The binder covered a largely helical surface of a Bacteroidia protein containing a histidine kinase/HSP90-like ATPase domain, where nonpolar side chains lay among acidic and small polar ones. Every structure and binding change described here was predicted by a computational model, and none was observed experimentally.

Target sequence: MATHHNITLSGQDSMHKLERFAEEVSNYYHLDDTYFSNVIMCLDALKSFCEQGYQGEEWLIEIDVFSERKGLVFSVKDEGGVLSPSMVPEQVTPELLDQEAGELLFTLGSLSDVMEGNEENGTVELIFSTHSMHRELSLKRAALLNEYFHQGVEVRSN

Starting minibinder, 64 residues: MTKKEILKILAILKNDTKGDYYSNRLVDIAIDVVESDDDGGDELGEKLIKRIIKIIKFKKRIFS

The two are predicted to dock like this:
């Protein structure tokens, strides 16, 4: 059963809190340096966006991290609604940089593998496809087993 | 900046980001934007260069 990692971000939190959380997740899920740094940048972008969007009002966002078949998921929820799933565009393009919230959305979309809005849960989800290398190894193992059985070898016990 | 100057910077960034798939992909997107001949492509290319440089600096700080 996959362990959930959770962090609550607010305006009082320092960069060190983001880095420690990213380190904890990275160590648990064995992320490489690229994913580790991408995660930190995404967390920083979220914090910066909320600082600007709430304009000095107190805010909290909750981030849950868990593993699924599609990859490592960062599920982000802002109950205050400054960040919402409806903001996620169909495509992440450079023209986003000219739009409100575009700096955040471009950062999240370009540094993660998938960015989706989940209207049912009220979350913005970032997915890092951490399973791709293991999938290649699994396919190699399946191919080797298939070759073994097709040779009609002495697998039979009696 | 001229289109030629922008593309020269992007060529340098392409080499500098070879070890980071996500940064390197952004350089390719910027090259495509600048080379498209669309109005405003050079301006958008400059914004992407600034973004890529910001990413490089941020990651260097993390790993320093």
């Amino acid at each position: 059963m996959a362990t959930h990692h959770n962090i609550t971000l607010s305006g009082q939190d320092s960069m060190h809190k983001l880095e420690r959380f990213a380190e904890e997740v990275s160590n648990y899920y064995h992320l490489d340096d690229t994913y580790f740094s991408n995660v930190i940048m995404c967390l920083d972008a979220l914090k910066s966006f909320c600082e600007q969007g709430y304009q000095g009002e107190e805010w909290l966002i909750e981030i849950d991290v868990f593993s699924e078949r599609k990859g490592l998921v960062f599920s982000v929820k802002d109950e205050g609604g400054v960040l919402s799933p409806s903001m996620v565009p169909e495509q992440v393009t450079p023209e986003l940089l000219d739009q409100e919230a575009g700096e955040l959305l471009f950062t999240l979309g370009s540094l993660s593998d998938v960015m989706e809005g989940n209207e049912e849960n009220g979350t913005v989800e970032l997915i890092f496809s951490t399973h791709s290398m293991h999938r290649e190894l699994s396919l190699k193992r399946a191919a080797l087993l298939n070759e073994y059985f097709h040779q009609g070898v002495e697998v039979r016990s009696n | 900046m001229t289109k030629k100057e922008i593309l020269k910077i992007l060529a340098i960034l392409k080499n500098d980001t070879k070890g980071d798939y996500y940064s390197n992909r952004l350089v390719d997107i910027a090259i495509d934007v600048v080379e498209s001949d669309d109005d405003g492509g050079d301006e958008l290319g400059e914004k992407l260069i600034k973004r890529i440089i910001k990413i490089i600096k941020f990651k260097k700080r993390i790993f320093s």

Each round applied substitutions to the best binder so far, called the reference.

## Round 1

Isoleucine 6 went to glutamine, away from the interface, and phenylalanine 63 to leucine in helix 3, where the ring had rested on target Asp33, Phe36 and Ser37. The computed verdict was improved binding, and the variant became the reference. Leu63 kept those partners, while binder Ile62 traded target Phe36 and Ser37 for Glu19. A smaller nonpolar side chain may have fitted better, but neither substitution was tested alone.

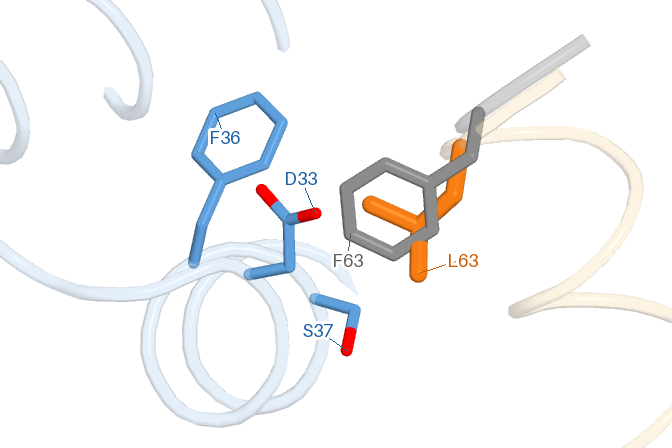
Phenylalanine 63 to leucine by target Asp33, Phe36 and Ser37, with the old side chain gray, the new one orange and target residues blue. Throughout, dashed lines are the polar contacts of just the one model drawn; a bond that most other predictions lack is treated as absent in the text.

## Round 2

Lysine 18 went to glutamine, valine 33 to isoleucine and leucine 44 to valine. Loop residue Lys18 had no lasting partner, whereas Val33 had touched target Pro94, and Leu44 both Pro94 and Glu95. In the screen, this set was predicted to weaken binding greatly. The binder shifted, bringing Ile33 and Val44 onto target Leu97 and losing contacts with Pro94 and Asp98. Reshaped packing around the proline probably unseated it.

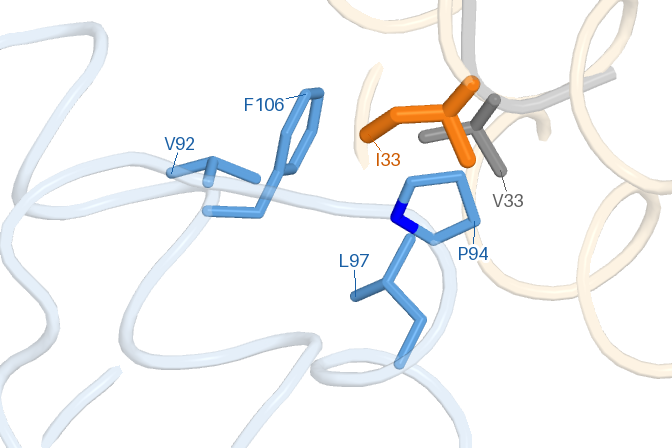
Valine 33 to isoleucine near target Pro94, Leu97 and Phe106.

## Round 3

Phenylalanine 58 went to tryptophan in helix 3, where it had sat among target Met15, Ile40, Met41 and Asp44. The variant was expected to associate less readily than the reference. Trp58 kept only the methionines, suggesting that the larger ring could not settle into the same hollow.

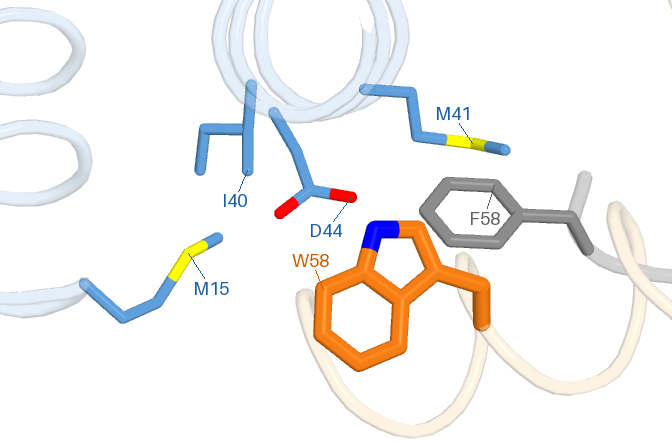
Phenylalanine 58 to tryptophan among target Met15, Ile40, Met41 and Asp44.

## Round 4

Tyrosine 22 went to histidine in helix 2. The tyrosine had contacted target Thr34, Asn38 and Leu111 and hydrogen-bonded to Tyr35 and Asp113. According to the model, this likely enhanced binding, and it was carried forward. His22 lay against target Tyr35 and Leu111 and hydrogen-bonded to Asn38 and Asp113. Its compact ring, able to donate and accept hydrogen bonds, may have matched these polar partners better.

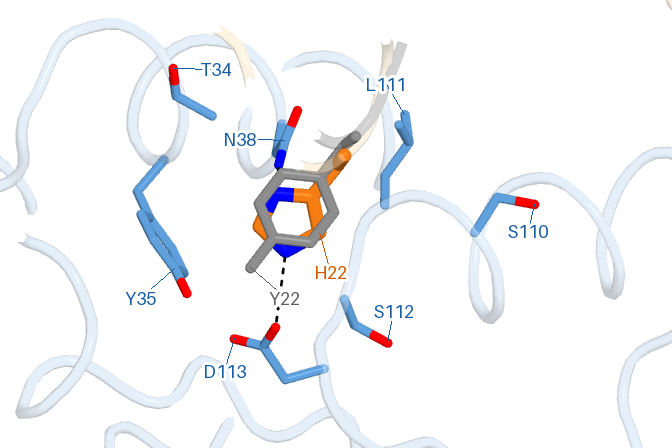
Tyrosine 22 to histidine among target Tyr35, Asn38, Leu111 and Asp113.

## Round 5

Tyrosine 21 went to glutamate, leucine 48 to histidine and isoleucine 55 to arginine. Tyr21 had grazed target Thr34, Leu48 had nestled against target Pro94, Leu97 and Phe106, and Ile55 had met target Met41. The predicted verdict was sharply reduced binding. The variant could not be placed reliably, so its contacts were unknown. Putting polar groups against nonpolar patches was a plausible cause.

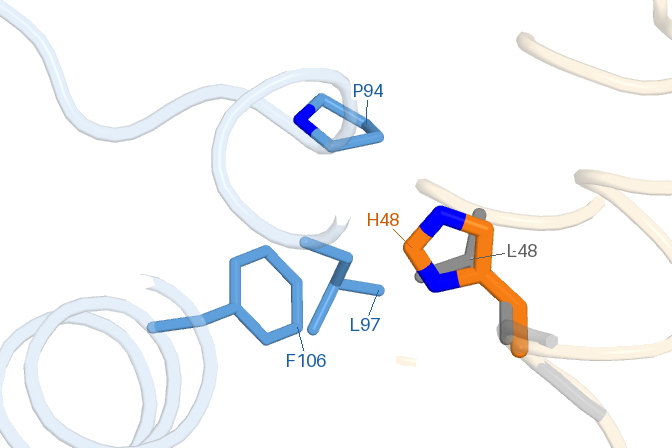
Leucine 48 to histidine, overlaid on the reference pose by target Pro94, Leu97 and Phe106.

## Round 6

Aspartate 20 went to glutamate and leucine 63 to lysine. Loop residue Asp20 had touched target Thr34, and Leu63 had covered target Asp33, Phe36 and Ser37. The screen predicted much weaker binding. Glu20 added a hydrogen bond to target Thr34, but Lys63 only brushed target Asp33. The lost nonpolar packing at the end of helix 3 seemed the likelier cause.

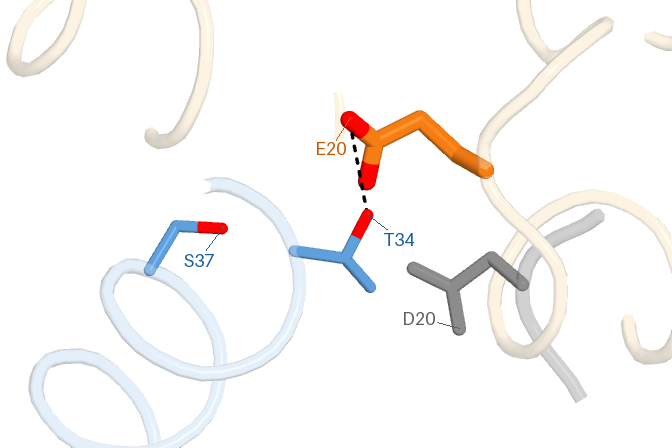
Aspartate 20 to glutamate beside target Thr34 and Ser37.

## Round 7

Isoleucine 9, in helix 1 and without a regular target partner, went to threonine. The variant was predicted to associate about as readily as the reference, which was retained. Thr9 also stayed off the target, which probably explained the tolerance.

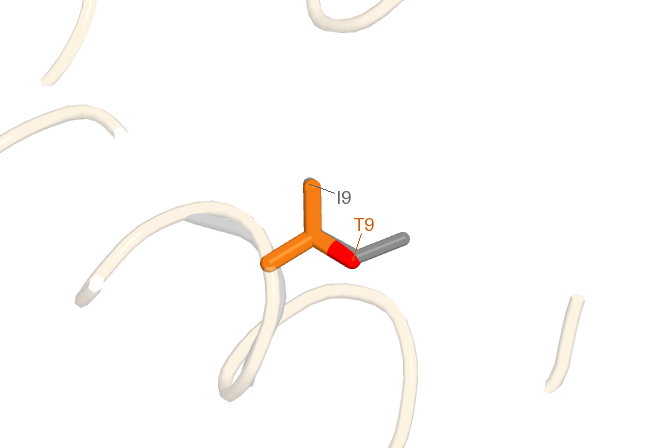
Isoleucine 9 to threonine, with no target residue near enough to draw.

## Round 8

Arginine 25 went to glutamate and leucine 48 to lysine. Arg25 had hydrogen-bonded to the backbone of target Ser110, and Leu48 had occupied the target's Pro94, Leu97 and Phe106 patch. By the model's account, the pair likely diminished binding severely. The binder moved, with Glu25 forming a salt bridge to target Arg141 and Lys48 one to target Asp98. These apparently could not replace the lost backbone bond and the packing against Phe106.

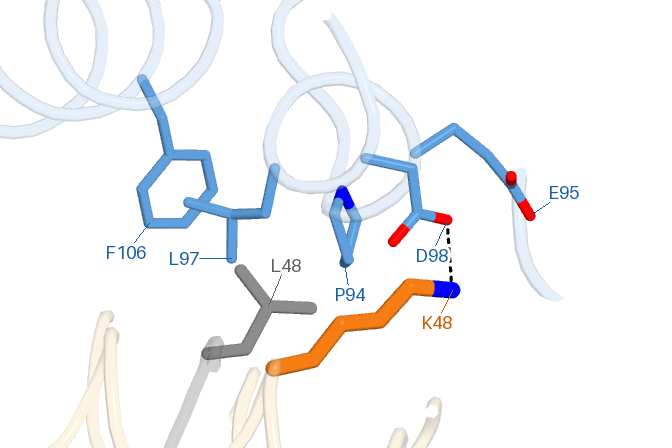
Leucine 48 to lysine near target Pro94, Leu97, Asp98 and Phe106.

## Round 9

Leucine 26 went to isoleucine, aspartate 32 to serine and arginine 51 to phenylalanine. Leu26 had touched target Phe106 and Ser110, and Asp32 had no stable partner. Arg51 had formed a salt bridge with target Glu103 and a hydrogen bond with Thr107. The modelled verdict was improved binding, and all three entered the reference.

Ile26 kept the same neighbours and Ser32 remained free. Phe51 lay across target Glu103, Phe106 and Thr107, while binder Lys54 took over the salt bridge. Gaining aromatic packing while preserving the charge pair may have helped, although no variant isolated that effect.

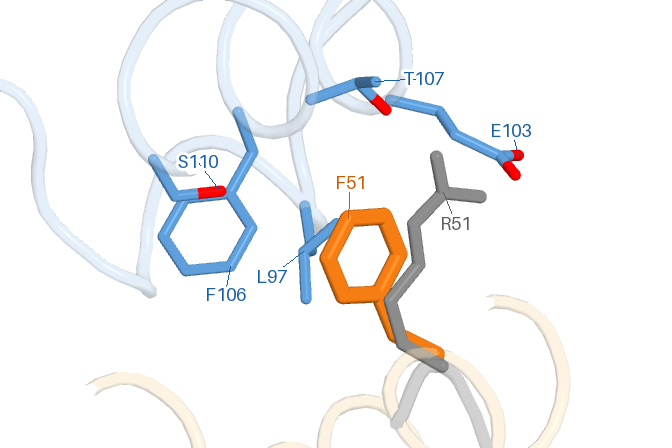
Arginine 51 to phenylalanine against target Glu103, Phe106 and Thr107.

## Round 10

Isoleucine 29 went to valine and leucine 44 to methionine. Both had touched target Pro94, and Leu44 had also reached target Glu95. The screen predicted essentially unchanged binding, and neither was kept. Both replacements still met the proline, suggesting some freedom in the shape of its nonpolar partners.

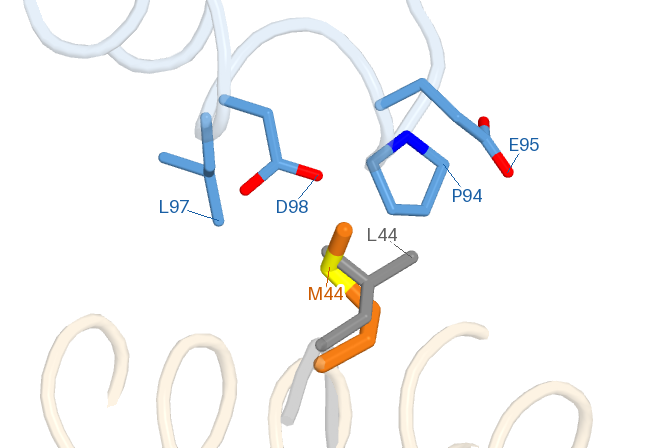
Leucine 44 to methionine beside target Pro94 and Glu95.

## Round 11

In helix 3, leucine 48 went to isoleucine, lysine 54 to arginine and lysine 59 to tyrosine. Leu48 had contacted target Pro94, Leu97 and Phe106, Lys54 had paired with target Glu103, and Lys59 had hydrogen-bonded to target Ser37 and Asn38. The variant was expected to associate far less readily than the reference. No dependable arrangement of the complex emerged. Altered branching at binder position 48 or loss of the Lys59 bonds could have been responsible.

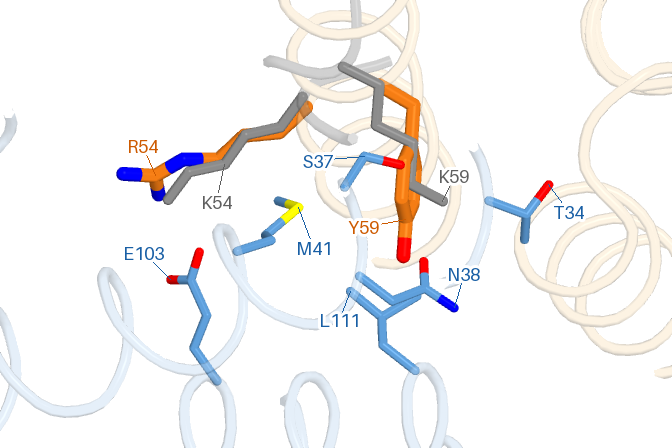
Lysine 59 to tyrosine and lysine 54 to arginine, overlaid on the reference pose by target Ser37, Asn38 and Glu103.

## Round 12

Valine 33, which touched target Pro94 from helix 2, went to isoleucine on its own. The model indicated that this likely had little effect on binding, and the reference stood. Ile33 held the proline contact. This pointed to the other substitutions in round 2, most plausibly leucine 44 to valine, although the reference had since changed.

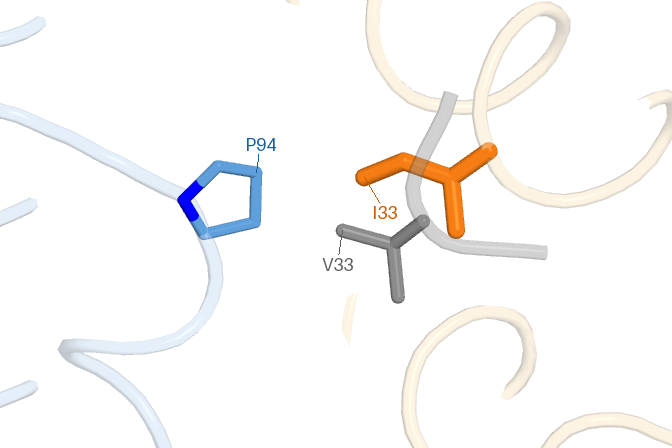
Valine 33 to isoleucine beside target Pro94.

## Round 13

Aspartate 20 went to tyrosine and phenylalanine 58 to isoleucine. Asp20 had rested on target Thr34, and Phe58 among target Met15, Ile40, Met41 and Asp44. The computed verdict was reduced binding. Tyr20 still touched target Thr34, but Ile58 reached only Met41 of its former target partners. Together with round 3, this suggested that the hollow suited phenylalanine better than a larger or smaller side chain.

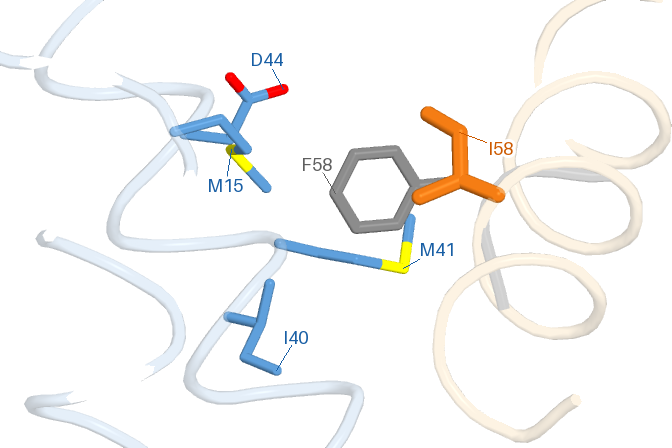
Phenylalanine 58 to isoleucine among target Met15, Ile40, Met41 and Asp44.

## Round 14

Serine 32, which had no persistent contact, went to glutamate, and isoleucine 55, which leaned on target Met41, went to valine. In the screen, binding was predicted to stay about level, and the pair was not adopted. Glu32 remained free and Val55 still reached the methionine, so a shorter nonpolar side chain appeared sufficient.

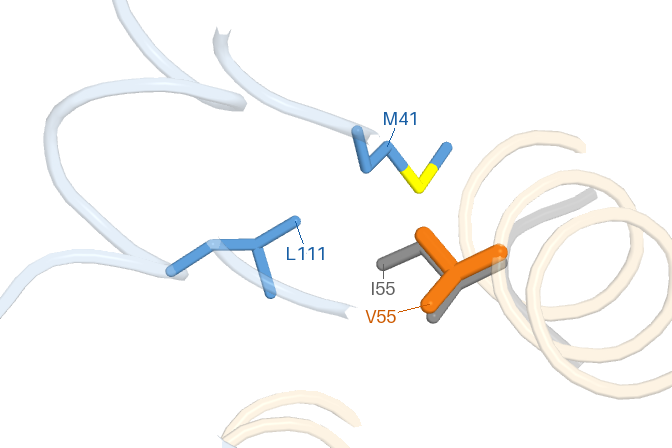
Isoleucine 55 to valine near target Met41 and Leu111.

## Round 15

Aspartate 20 went to tyrosine, leucine 44 to arginine and leucine 48 to alanine. Asp20 had touched target Thr34, while the leucines together had covered target Pro94, Glu95, Leu97 and Phe106. The variant was predicted to associate much less readily than the reference. Its placement was too uncertain to assign contacts, but removing both leucines probably stripped this patch of its nonpolar cover.

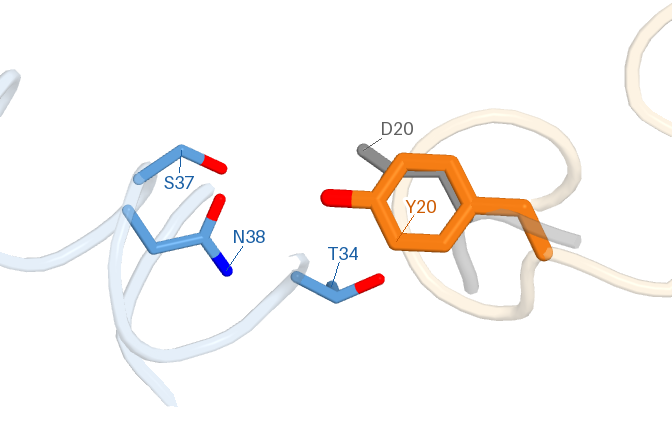
Aspartate 20 to tyrosine, overlaid on the reference pose by target Thr34, Ser37 and Asn38.

## Round 16

Isoleucine 26 went to lysine and phenylalanine 58 to arginine. Ile26 had lain against target Phe106 and Ser110, and Phe58 in the hollow around target Met41. From the model's results, the pair likely diminished binding greatly. The binder shifted, Lys26 lost target Phe106, and Arg58 formed a salt bridge with target Asp44 but left Met15 and Ile40. Placing charges on largely nonpolar surfaces probably cost more than the bridge returned.

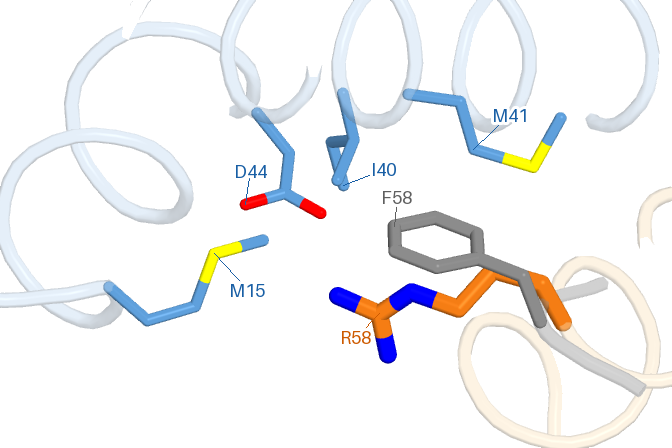
Phenylalanine 58 to arginine among target Met15, Ile40, Met41 and Asp44.

## Round 17

Leucine 48, seated on target Pro94, Leu97 and Phe106, went to arginine. The predicted verdict was greatly reduced binding. Arg48 touched target Pro94, Glu95 and Leu97 and paired with Asp98, but lost Phe106, and binder Leu44 came off the target. This lone substitution implied that nonpolar packing mattered more here than a salt bridge, consistent with every other variant that replaced Leu48.

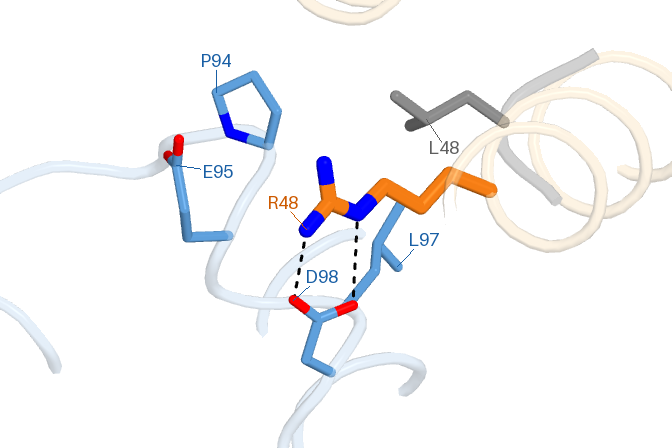
Leucine 48 to arginine near target Pro94, Glu95, Leu97 and Asp98.

## The resulting design

The best design came from round 9 and was predicted to bind far better than the start, with a confidently modelled interface. It carried isoleucine 6 to glutamine, tyrosine 22 to histidine, leucine 26 to isoleucine, aspartate 32 to serine, arginine 51 to phenylalanine and phenylalanine 63 to leucine.

Final sequence: MTKKEQLKILAILKNDTKGDYHSNRIVDIAISVVESDDDGGDELGEKLIKFIIKIIKFKKRILS

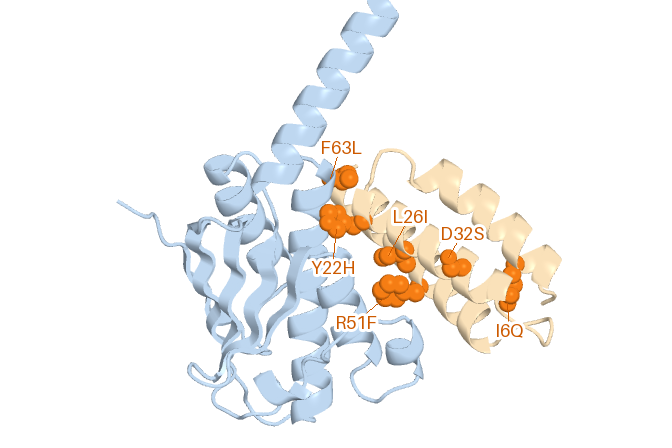
The final complex, with the target pale blue, the binder pale orange and side chains that differ from the start as orange spheres.

The predictions favored well-fitted nonpolar side chains along helix 3: Leu48 on target Pro94, Leu97 and Phe106, Phe58 in the hollow by target Met15 and Met41, and Leu63 by target Phe36. Binder Phe51 and Ile26 also covered target Phe106, though they were favored only as part of a group. Among polar contacts, the clearest preference was for His22, bonded to target Asn38 and Asp113. The best design also kept binder Arg25, Lys47, Lys54 and Lys59 facing target Ser110, Asp98, Glu103 and Ser37, respectively.

Binder positions 29, 33 and 55 tolerated similar nonpolar residues, and position 44 accepted methionine. The predictions argued against replacing Leu48, resizing Phe58, or putting charge at the binder's nonpolar contacts, even where a nearby target aspartate offered a salt bridge.